# Fitting a nanobody to an octopus leucine-rich repeat protein

A phenylalanine sits on a loop of the target, its greasy ring flanked by polar and charged neighbors. The target is leucine-rich repeat and transmembrane domain-containing protein 2-like from Octopus vulgaris, possibly just one domain of it, and the binder is a nanobody. Every structure and change in binding here comes from computation, and none has been checked by experiment.

Target sequence: MFRRTMKLMLAFMLTLYLRLFSEGHAVPDFCTKCRCNEFQTQISCASLRLITVPPAIPVNVEYLNLKNNKITNIGEQVFQNLTNLKKLELRNNEIQEIDEQAFHDLTNLKEL

Starting binder: QVQLQESGGGLVQAGGSLRLSCAASGSVSSITNMGWYRQAPGKEREQVAGIYGNGETTYADSVKGRFTISRDNDTVYLQMNSLKPEDTAVYYCAASVYNENFDYFGGSYWGQGTQVTVSS

The predicted pose of the binder on its target:
């Protein structure tokens, strides 16, 4: 465990250095937490005991499933720039508050 | 069910061009996104280009400015110009469909692949 932690820190520093010399498209941490198809357009985060919506939702998402979690708040920027989103599933959460502007950028949303 | 069939691969000299085609058949009205992937021997499969339902396109950095993806209904094309030996790979067509039961979405459909070989 401890050797792995030091290896991860050194690998992070090397990765950061290599990023300065390449425009590599980082695989978002989002698709390690949630299931994404190869195009990152269909995404399921269902039943993961999430308390918040994970950050950095892939920008091309068309169908996002967040049902059966413990999400309490939907903030202003959570769905920012997701202009291709057509269906958003939020059922069976613990929603207490939704920011007025949370869905402002969702110009193609057909089902909520 | 969607079936994908690639064509247009072959042997070409460096600096040359090829145009790949991929025709979809079956339940094609459900297709949302189409794209091209490639796999060279001993390497992981990588996305080369994608075309999304809104018409937006994306490209791997290694092919930007040389390759162009386009779509006409249920057929997707990849125009490959200024080919390099590094582009040698099996090229796969892929398509995604909308799955109403997306807790367990069906993922993507894949063609059988077409070999592209670029000689120096």
């Amino acid at each position: 465990m401890f050797r792995r932690t030091m290896k991860l820190m050194l690998a992070f520093m090397l990765t950061l250095y290599l990023r300065l010399f390449s425009e590599g498209h980082a695989v978002p941490d989002f698709c390690t937490k949630c299931r994404c198809n190869e195009f990152q357009t269909q995404i399921s985060c269902a039943s993961l005991r999430l308390i918040t919506v994970p950050p950095a939702i892939p920008v091309n998402v068309e169908y996002l499933n967040l049902k059966n979690n413990k999400i309490t708040n939907i903030g202003e920027q959570v769905f920012q720039n997701l202009t291709n989103l057509k269906k958003l599933e939020l059922r069976n959460n613990e929603i207490q508050e939704i920011d007025e502007q949370a869905f402002h950028d969702l110009t193609n949303l057909k089902e909520l | 069910q969607v079936q994908l069939q690639e064509s247009g691969g072959g042997l070409v000299q460096a600096g040359g061009s090829l145009r790949l085609s991929c025709a979809a058949s079956g339940s094609v009205s459900s297709i949302t996104n189409m794209g091209w992937y490639r796999q060279a021997p001993g390497k992981e499969r990588e996305q080369v280009a994608g075309i999304y339902g809104n018409g937006e396109t994306t490209y791997a950095d290694s092919v930007k400015g040389r390759f162009t993806i386009s779509r006409d209904n249920d057929t997707v094309y990849l125009q490959m110009n200024s080919l390099k030996p590094e582009d040698t790979a099996v090229y796969y067509c892929a398509a995604s469909v909308y799955n109403e039961n997306f807790d367990y979405f069906g993922g993507s459909y894949w063609g059988q692949g077409t070999q592209v070989t670029v000689s120096s």

Numbering runs sequentially along each chain, without an antibody scheme. That phenylalanine is target F39. Each variant is built on, and compared with, the current lead, initially the starting binder.

## M34→Y and F105→Y

Q: Binder M34 in CDR1 grazes target F39, while F105 in CDR3 rests on target R35, C36 and N37. Do tyrosines at both positions strengthen binding?

A: No, predicted binding weakens. No reliable pose emerges, so the contacts cannot say why.

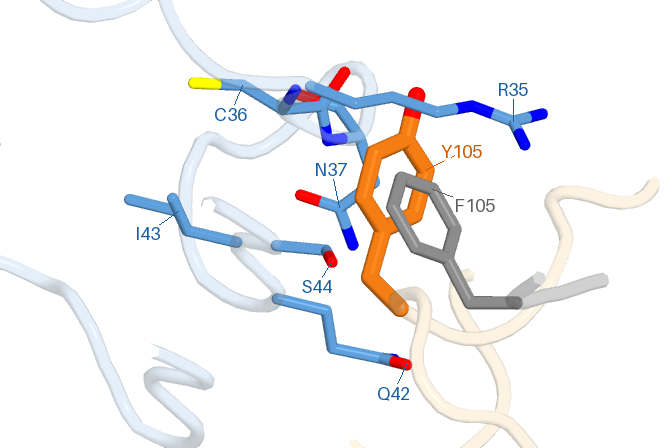
F105→Y overlaid on the lead's pose near target R35, C36 and N37, with the old side chain gray, the new orange and target residues blue. Each close-up shows one of several predicted models, with close polar atoms joined by dashes; a bond that most other predictions lack is treated as absent in the text.

## D103→E and S108→N

Q: In CDR3, D103 forms a salt bridge with target K67, and S108 hydrogen-bonds to target E38. Could these mutations cost the binder some grip?

A: Yes, the modelled grip loosens, and the pose is uncertain. Both side chains lengthen, which might misplace their polar ends.

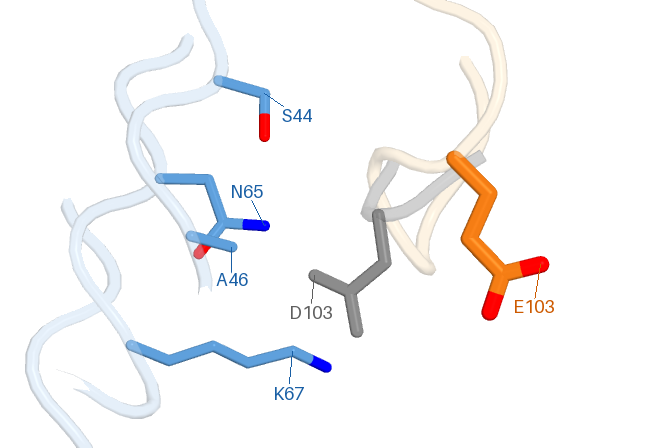
D103→E beside target S44, N65 and K67.

## A94→Y and F102→I

Q: In CDR3, A94 touches target F39, and F102 lies across target L64, N65, K87 and E89. Suppose both mutations are introduced. What happens to binding?

A: It probably weakens, with no dependable pose. Tyrosine may be too large for alanine's place, though its effect is not isolated.

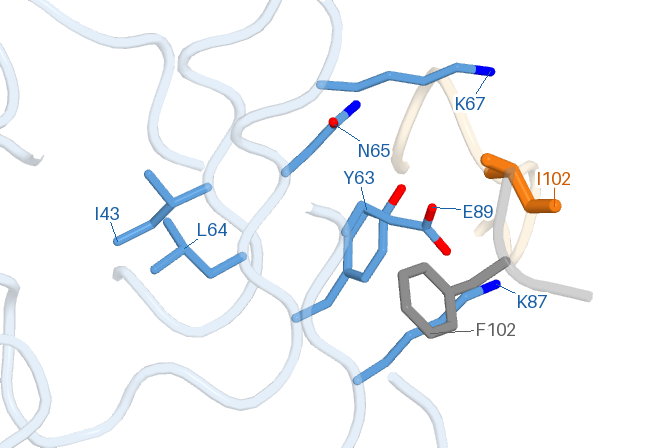
F102→I near target L64, N65, K87 and E89.

## M34→V, S96→Y and D103→E

Q: Binder M34 brushes target F39, S96 in CDR3 sits against that ring, and D103 pairs with target K67. What consequence does this trio have?

A: Predicted binding becomes weaker, and the placement is doubtful. Crowding beside F39 is one possibility.

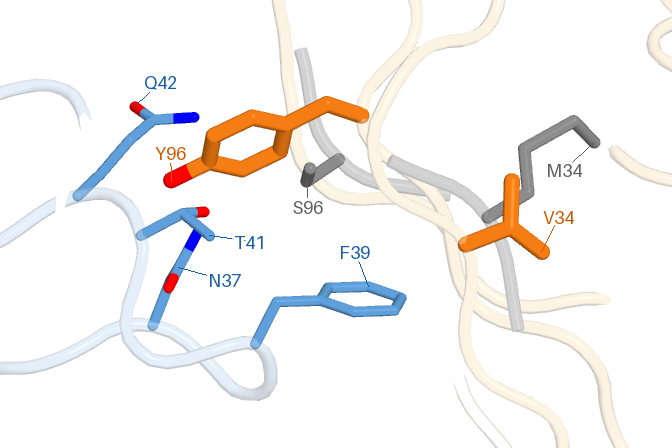
S96→Y and M34→V overlaid on the lead's pose near target N37 and F39.

## G35→Y and S96→P

Q: Binder G35 in CDR1 only just reaches target F39, which S96 also contacts. Do these mutations strengthen binding?

A: No, computed binding weakens, without a convincing pose. Tyrosine adds bulk and proline removes a backbone hydrogen-bond donor; either could disturb the surface facing F39.

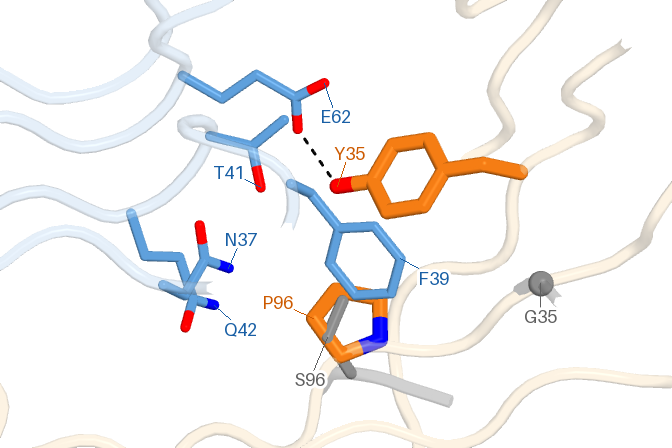
S96→P and G35→Y around target F39 and T41.

## N54→H and S108→Y

Q: Binder N54 in CDR2 hydrogen-bonds to target N84, as S108 does to target E38. Could rings at both positions cost some grip?

A: Yes, the predicted grip loosens. The pose is unresolved, leaving the fate of both bonds unknown.

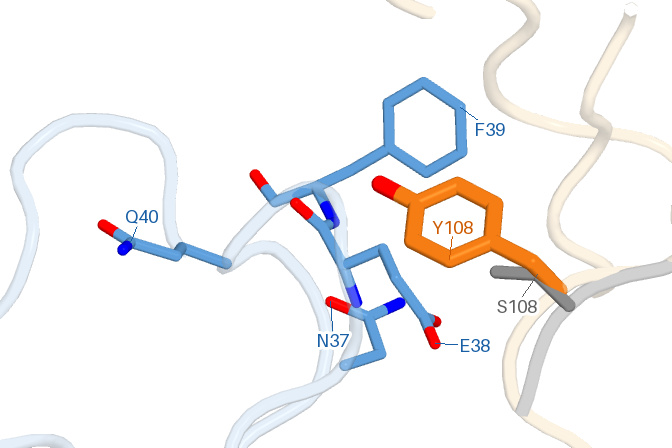
S108→Y overlaid on the lead's pose near target N37 and E38.

## F102→Y and S108→P

Q: Binder F102 covers target L64, N65, K87 and E89, and S108 bonds to target E38. Suppose both change. How does binding respond?

A: It probably weakens, and no pose is trustworthy. Proline lacks serine's hydroxyl, but the cause remains open.

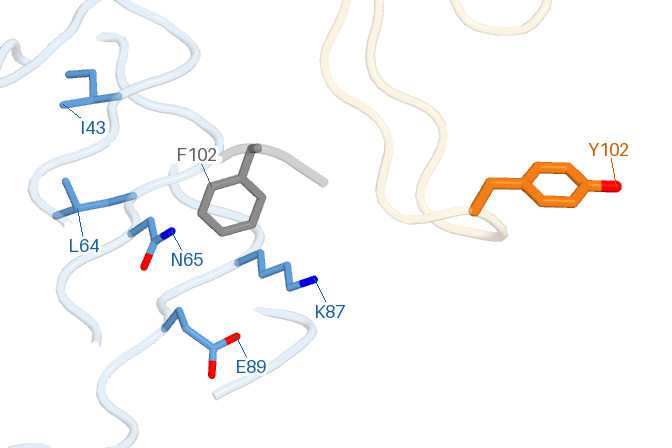
F102→Y overlaid on the lead's pose near target L64, N65 and K87.

## N33→D and F105→P

Q: Binder N33 in CDR1 touches target F39 and hydrogen-bonds to T41, while F105 lies on target R35, C36 and N37. What consequence do these mutations have?

A: Predicted binding becomes stronger, and this variant becomes the current lead. D33 keeps its predecessor's contacts despite approaching the like-charged target E62. P105 retains the phenylalanine's partners and adds target Q42. Elsewhere, binder Y37 gains contact with target F39, Y52 with N60, and E56 with N84. Proline may brace CDR3 in a useful shape, though the credit cannot be divided.

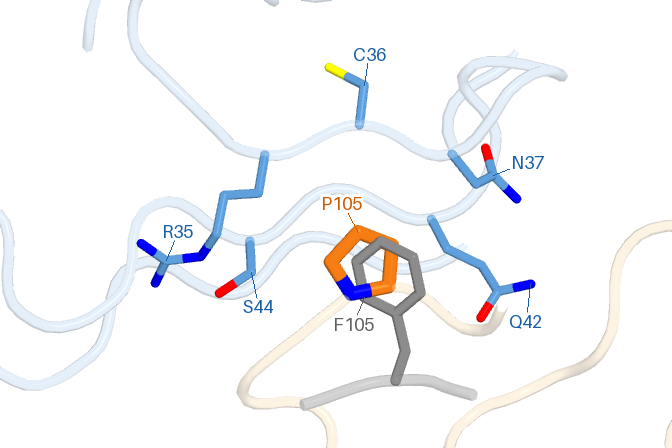
F105→P against target R35, C36, N37 and Q42.

## F102→N and P105→R

Q: Binder F102 lies on target Y63, N65, K87 and E89, its backbone bonded to N65. P105 contacts target R35, C36, N37 and Q42. Do these mutations strengthen binding?

A: No, modelled binding weakens, with an uncertain pose. Arginine might be repelled by target R35.

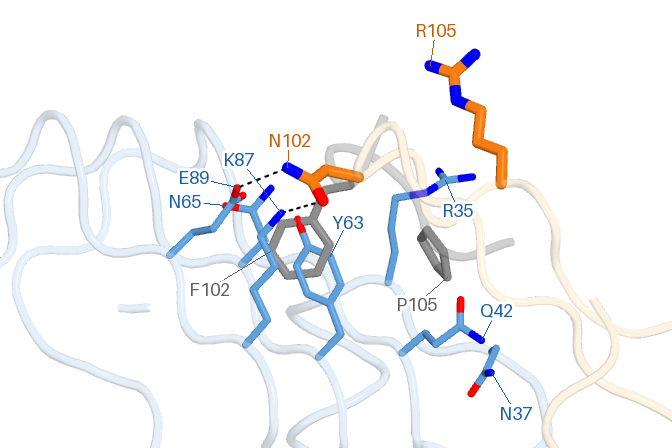
F102→N and P105→R near target R35, N37, N65 and K87.

## E56→R and Y98→L

Q: E56 in CDR2 hydrogen-bonds to target N84, and Y98 in CDR3 leans on target Y63. Could these mutations cost some grip?

A: No, the predicted grip tightens, and both carry forward. R56 hydrogen-bonds to target N60 and N84, while L98 touches target Q42 and Y63. Binder N54 loses its bond to N84, and Y52 no longer packs against N60. Arginine's reach and positive charge plausibly suit a patch near target E62, although leucine may contribute too.

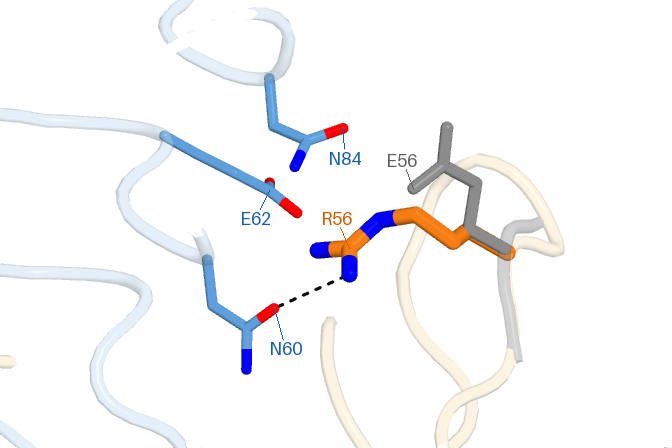
E56→R among target N60, E62 and N84.

## N54→S and V97→E

Q: Binder N54 now has no lasting target contact, while V97 in CDR3 bonds through its backbone to target Q42. Suppose both are replaced. What happens?

A: Predicted binding weakens sharply, with no reliable pose. Glutamate might unsettle the backbone that meets Q42.

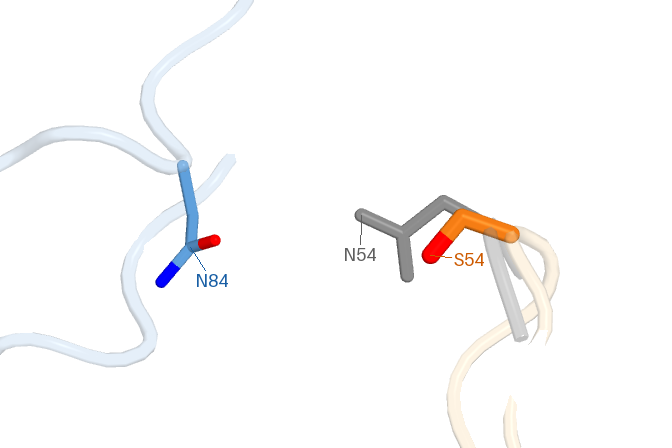
N54→S overlaid on the lead's pose near target N84.

## S96→N, L98→I and N99→I

Q: In CDR3, S96 touches target F39, L98 touches Q42 and Y63, and the N99 backbone bonds to Q42. What consequence do these mutations have?

A: Computed binding becomes much weaker, and the pose is doubtful. Isoleucine branches close to the backbone, so adjacent ones could reshape this stretch.

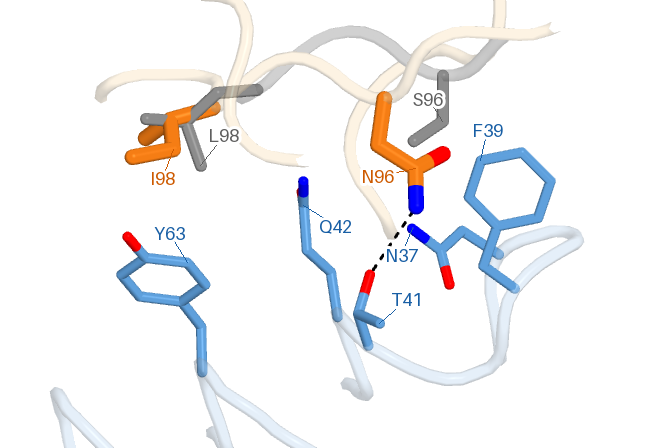
S96→N and L98→I near target F39, Q42 and Y63.

## R56→N and S96→L

Q: Binder R56 bonds to target N60 and N84, and S96 sits against target F39. Do these mutations strengthen binding?

A: No, predicted binding falls steeply, without a settled pose. Asparagine lacks arginine's reach, and leucine may crowd F39.

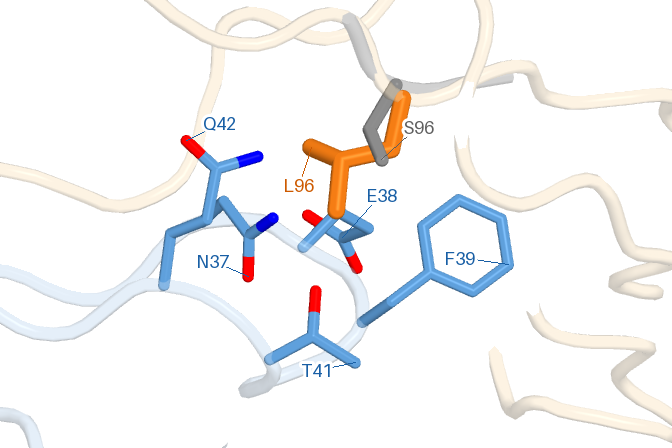
S96→L overlaid on the lead's pose near target N37 and F39.

## Y52→N and D103→Y

Q: Y52 in CDR2 rests on target F39 and T41 and hydrogen-bonds to N60. Binder D103 pairs with target K67, its backbone bonded to S44. Could these mutations cost some grip?

A: Yes, the modelled grip loosens greatly. N52 bonds to target E62 instead. Y103 keeps the backbone bond, touches target A46 and bonds to N68. Binder F102 gains a backbone bond to S44 but leaves L64 and E89. The new contacts apparently cannot make up for the lost aromatic packing and salt bridge.

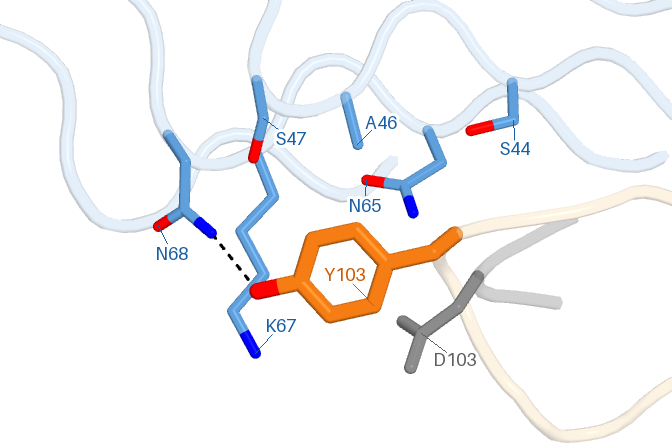
D103→Y beside target S44, A46, K67 and N68.

## L98→N and P105→D

Q: Binder L98 touches target Q42 and Y63, and P105 lies along target R35, C36, N37 and Q42. Suppose both become polar. How does binding respond?

A: It probably weakens a great deal, and the placement is uncertain. Losing nonpolar packing is a plausible cause.

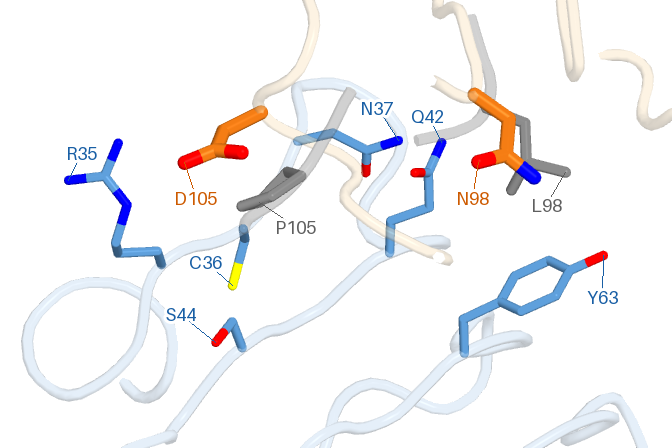
P105→D and L98→N overlaid on the lead's pose near target R35, Q42 and Y63.

## Y52→W and G106→N

Q: Binder Y52 contacts target F39, T41 and N60, while G106 in CDR3 bonds through its backbone to target Q42. What consequence do these mutations have?

A: Predicted binding becomes far weaker, with no convincing pose. Tryptophan lacks tyrosine's hydroxyl, and asparagine may restrict a backbone bend that glycine allows.

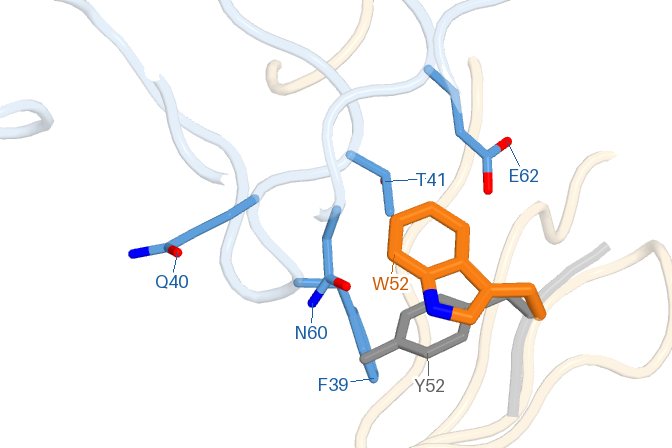
Y52→W overlaid on the lead's pose near target F39, T41 and N60.

## T32→N, Y104→E and S108→D

Q: T32 in CDR1 grazes target Q42. In CDR3, Y104 brushes target R35 and S44, and S108 now only skims N37 and E38. Do these mutations strengthen binding?

A: Yes, predicted binding strengthens, and the current lead takes all three. E104 forms a salt bridge with R35. D108 settles against N37 and E38, bonding to the E38 backbone despite their like charges. N32 lightly touches target T41 and E62. Binder D33 gains a bond to N37, while Y37 loses its bond to the E38 backbone. The new charge pair is an appealing but unisolated explanation.

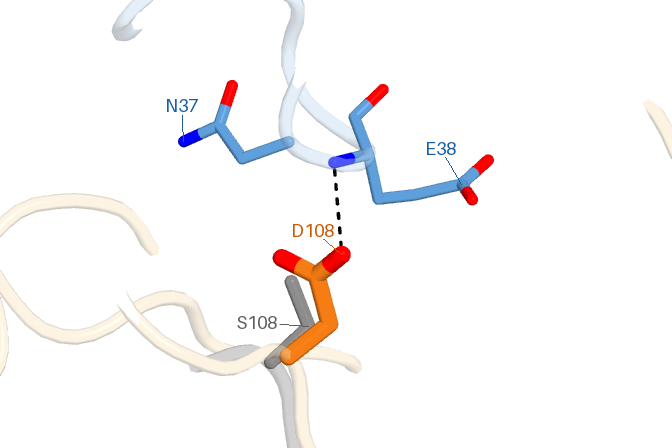
S108→D beside target N37 and E38.

## F102→D and P105→I

Q: Binder F102 spans target Y63, L64, N65, K87 and E89, while P105 contacts target R35, C36, N37 and Q42. Could these mutations cost some grip?

A: Yes, the computed grip loosens markedly, and the pose is unreliable. Aspartate might repel target E89, and isoleucine gives up proline's backbone constraint.

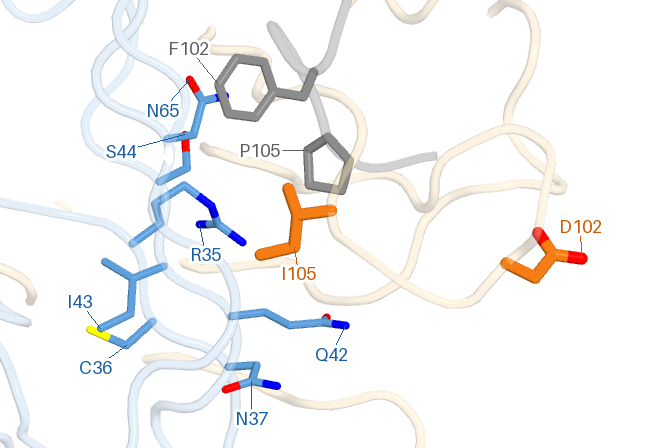
P105→I and F102→D near target R35, N37, Q42 and N65.

## F102→G and G107→K

Q: Binder F102 covers target Y63, L64, N65, K87 and E89, its backbone bonded to N65. G107 in CDR3 has no lasting target contact. Suppose both change. What happens?

A: Binding likely improves, and this variant becomes the current lead. G102 keeps only the backbone bond, and K107 makes no stable target contact. Binder Y37 regains its bond to the target E38 backbone, and E100 reaches target Y63, though near the like-charged E111. Glycine may let the loop settle differently, but the contacts do not clearly explain the gain.

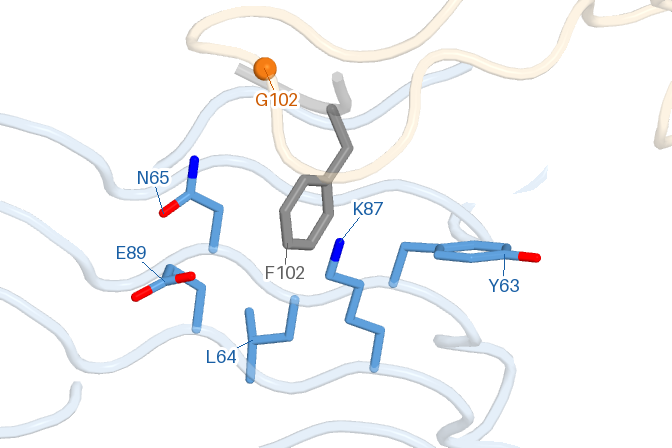
F102→G near target Y63, L64, N65, K87 and E89.

## What this target wants from a binder

The best design combines T32→N, N33→D, E56→R, Y98→L, F102→G, Y104→E, F105→P, G107→K and S108→D. It is predicted to bind far better than the starting binder, with a confidently modelled interface.

Final binder: QVQLQESGGGLVQAGGSLRLSCAASGSVSSINDMGWYRQAPGKEREQVAGIYGNGRTTYADSVKGRFTISRDNDTVYLQMNSLKPEDTAVYYCAASVLNENGDEPGKDYWGQGTQVTVSS

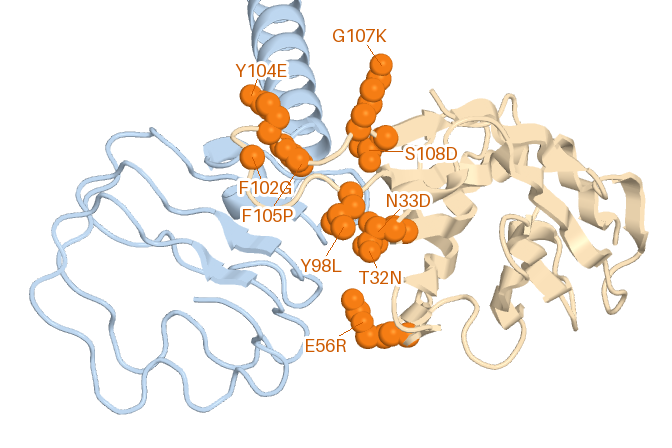
The final complex, with the target pale blue, the binder pale orange and side chains that differ from the start as orange spheres.

The predictions favor surrounding target F39 with binder D33, the aromatic Y37 and Y52, and the small A94 and S96. Toward the edges, they favor complementary charges: binder R56 with target E62, D103 with K67, and E104 with R35.

Backbone shape also appears to matter. Binder V97, N99 and G106 bond through their backbones to target Q42, G102 to N65, and D103 to R35 and S44. The modelled interface suits leucine at 98 against target Y63, proline at 105 along R35 to N37, and aspartate at 108 beside E38. Position 102 does not seem to need a ring.

The predictions discourage added bulk at binder positions 35, 94 and 96, and replacing Y52, D103 or P105. Since every variant combines mutations, these preferences are inferences about each position.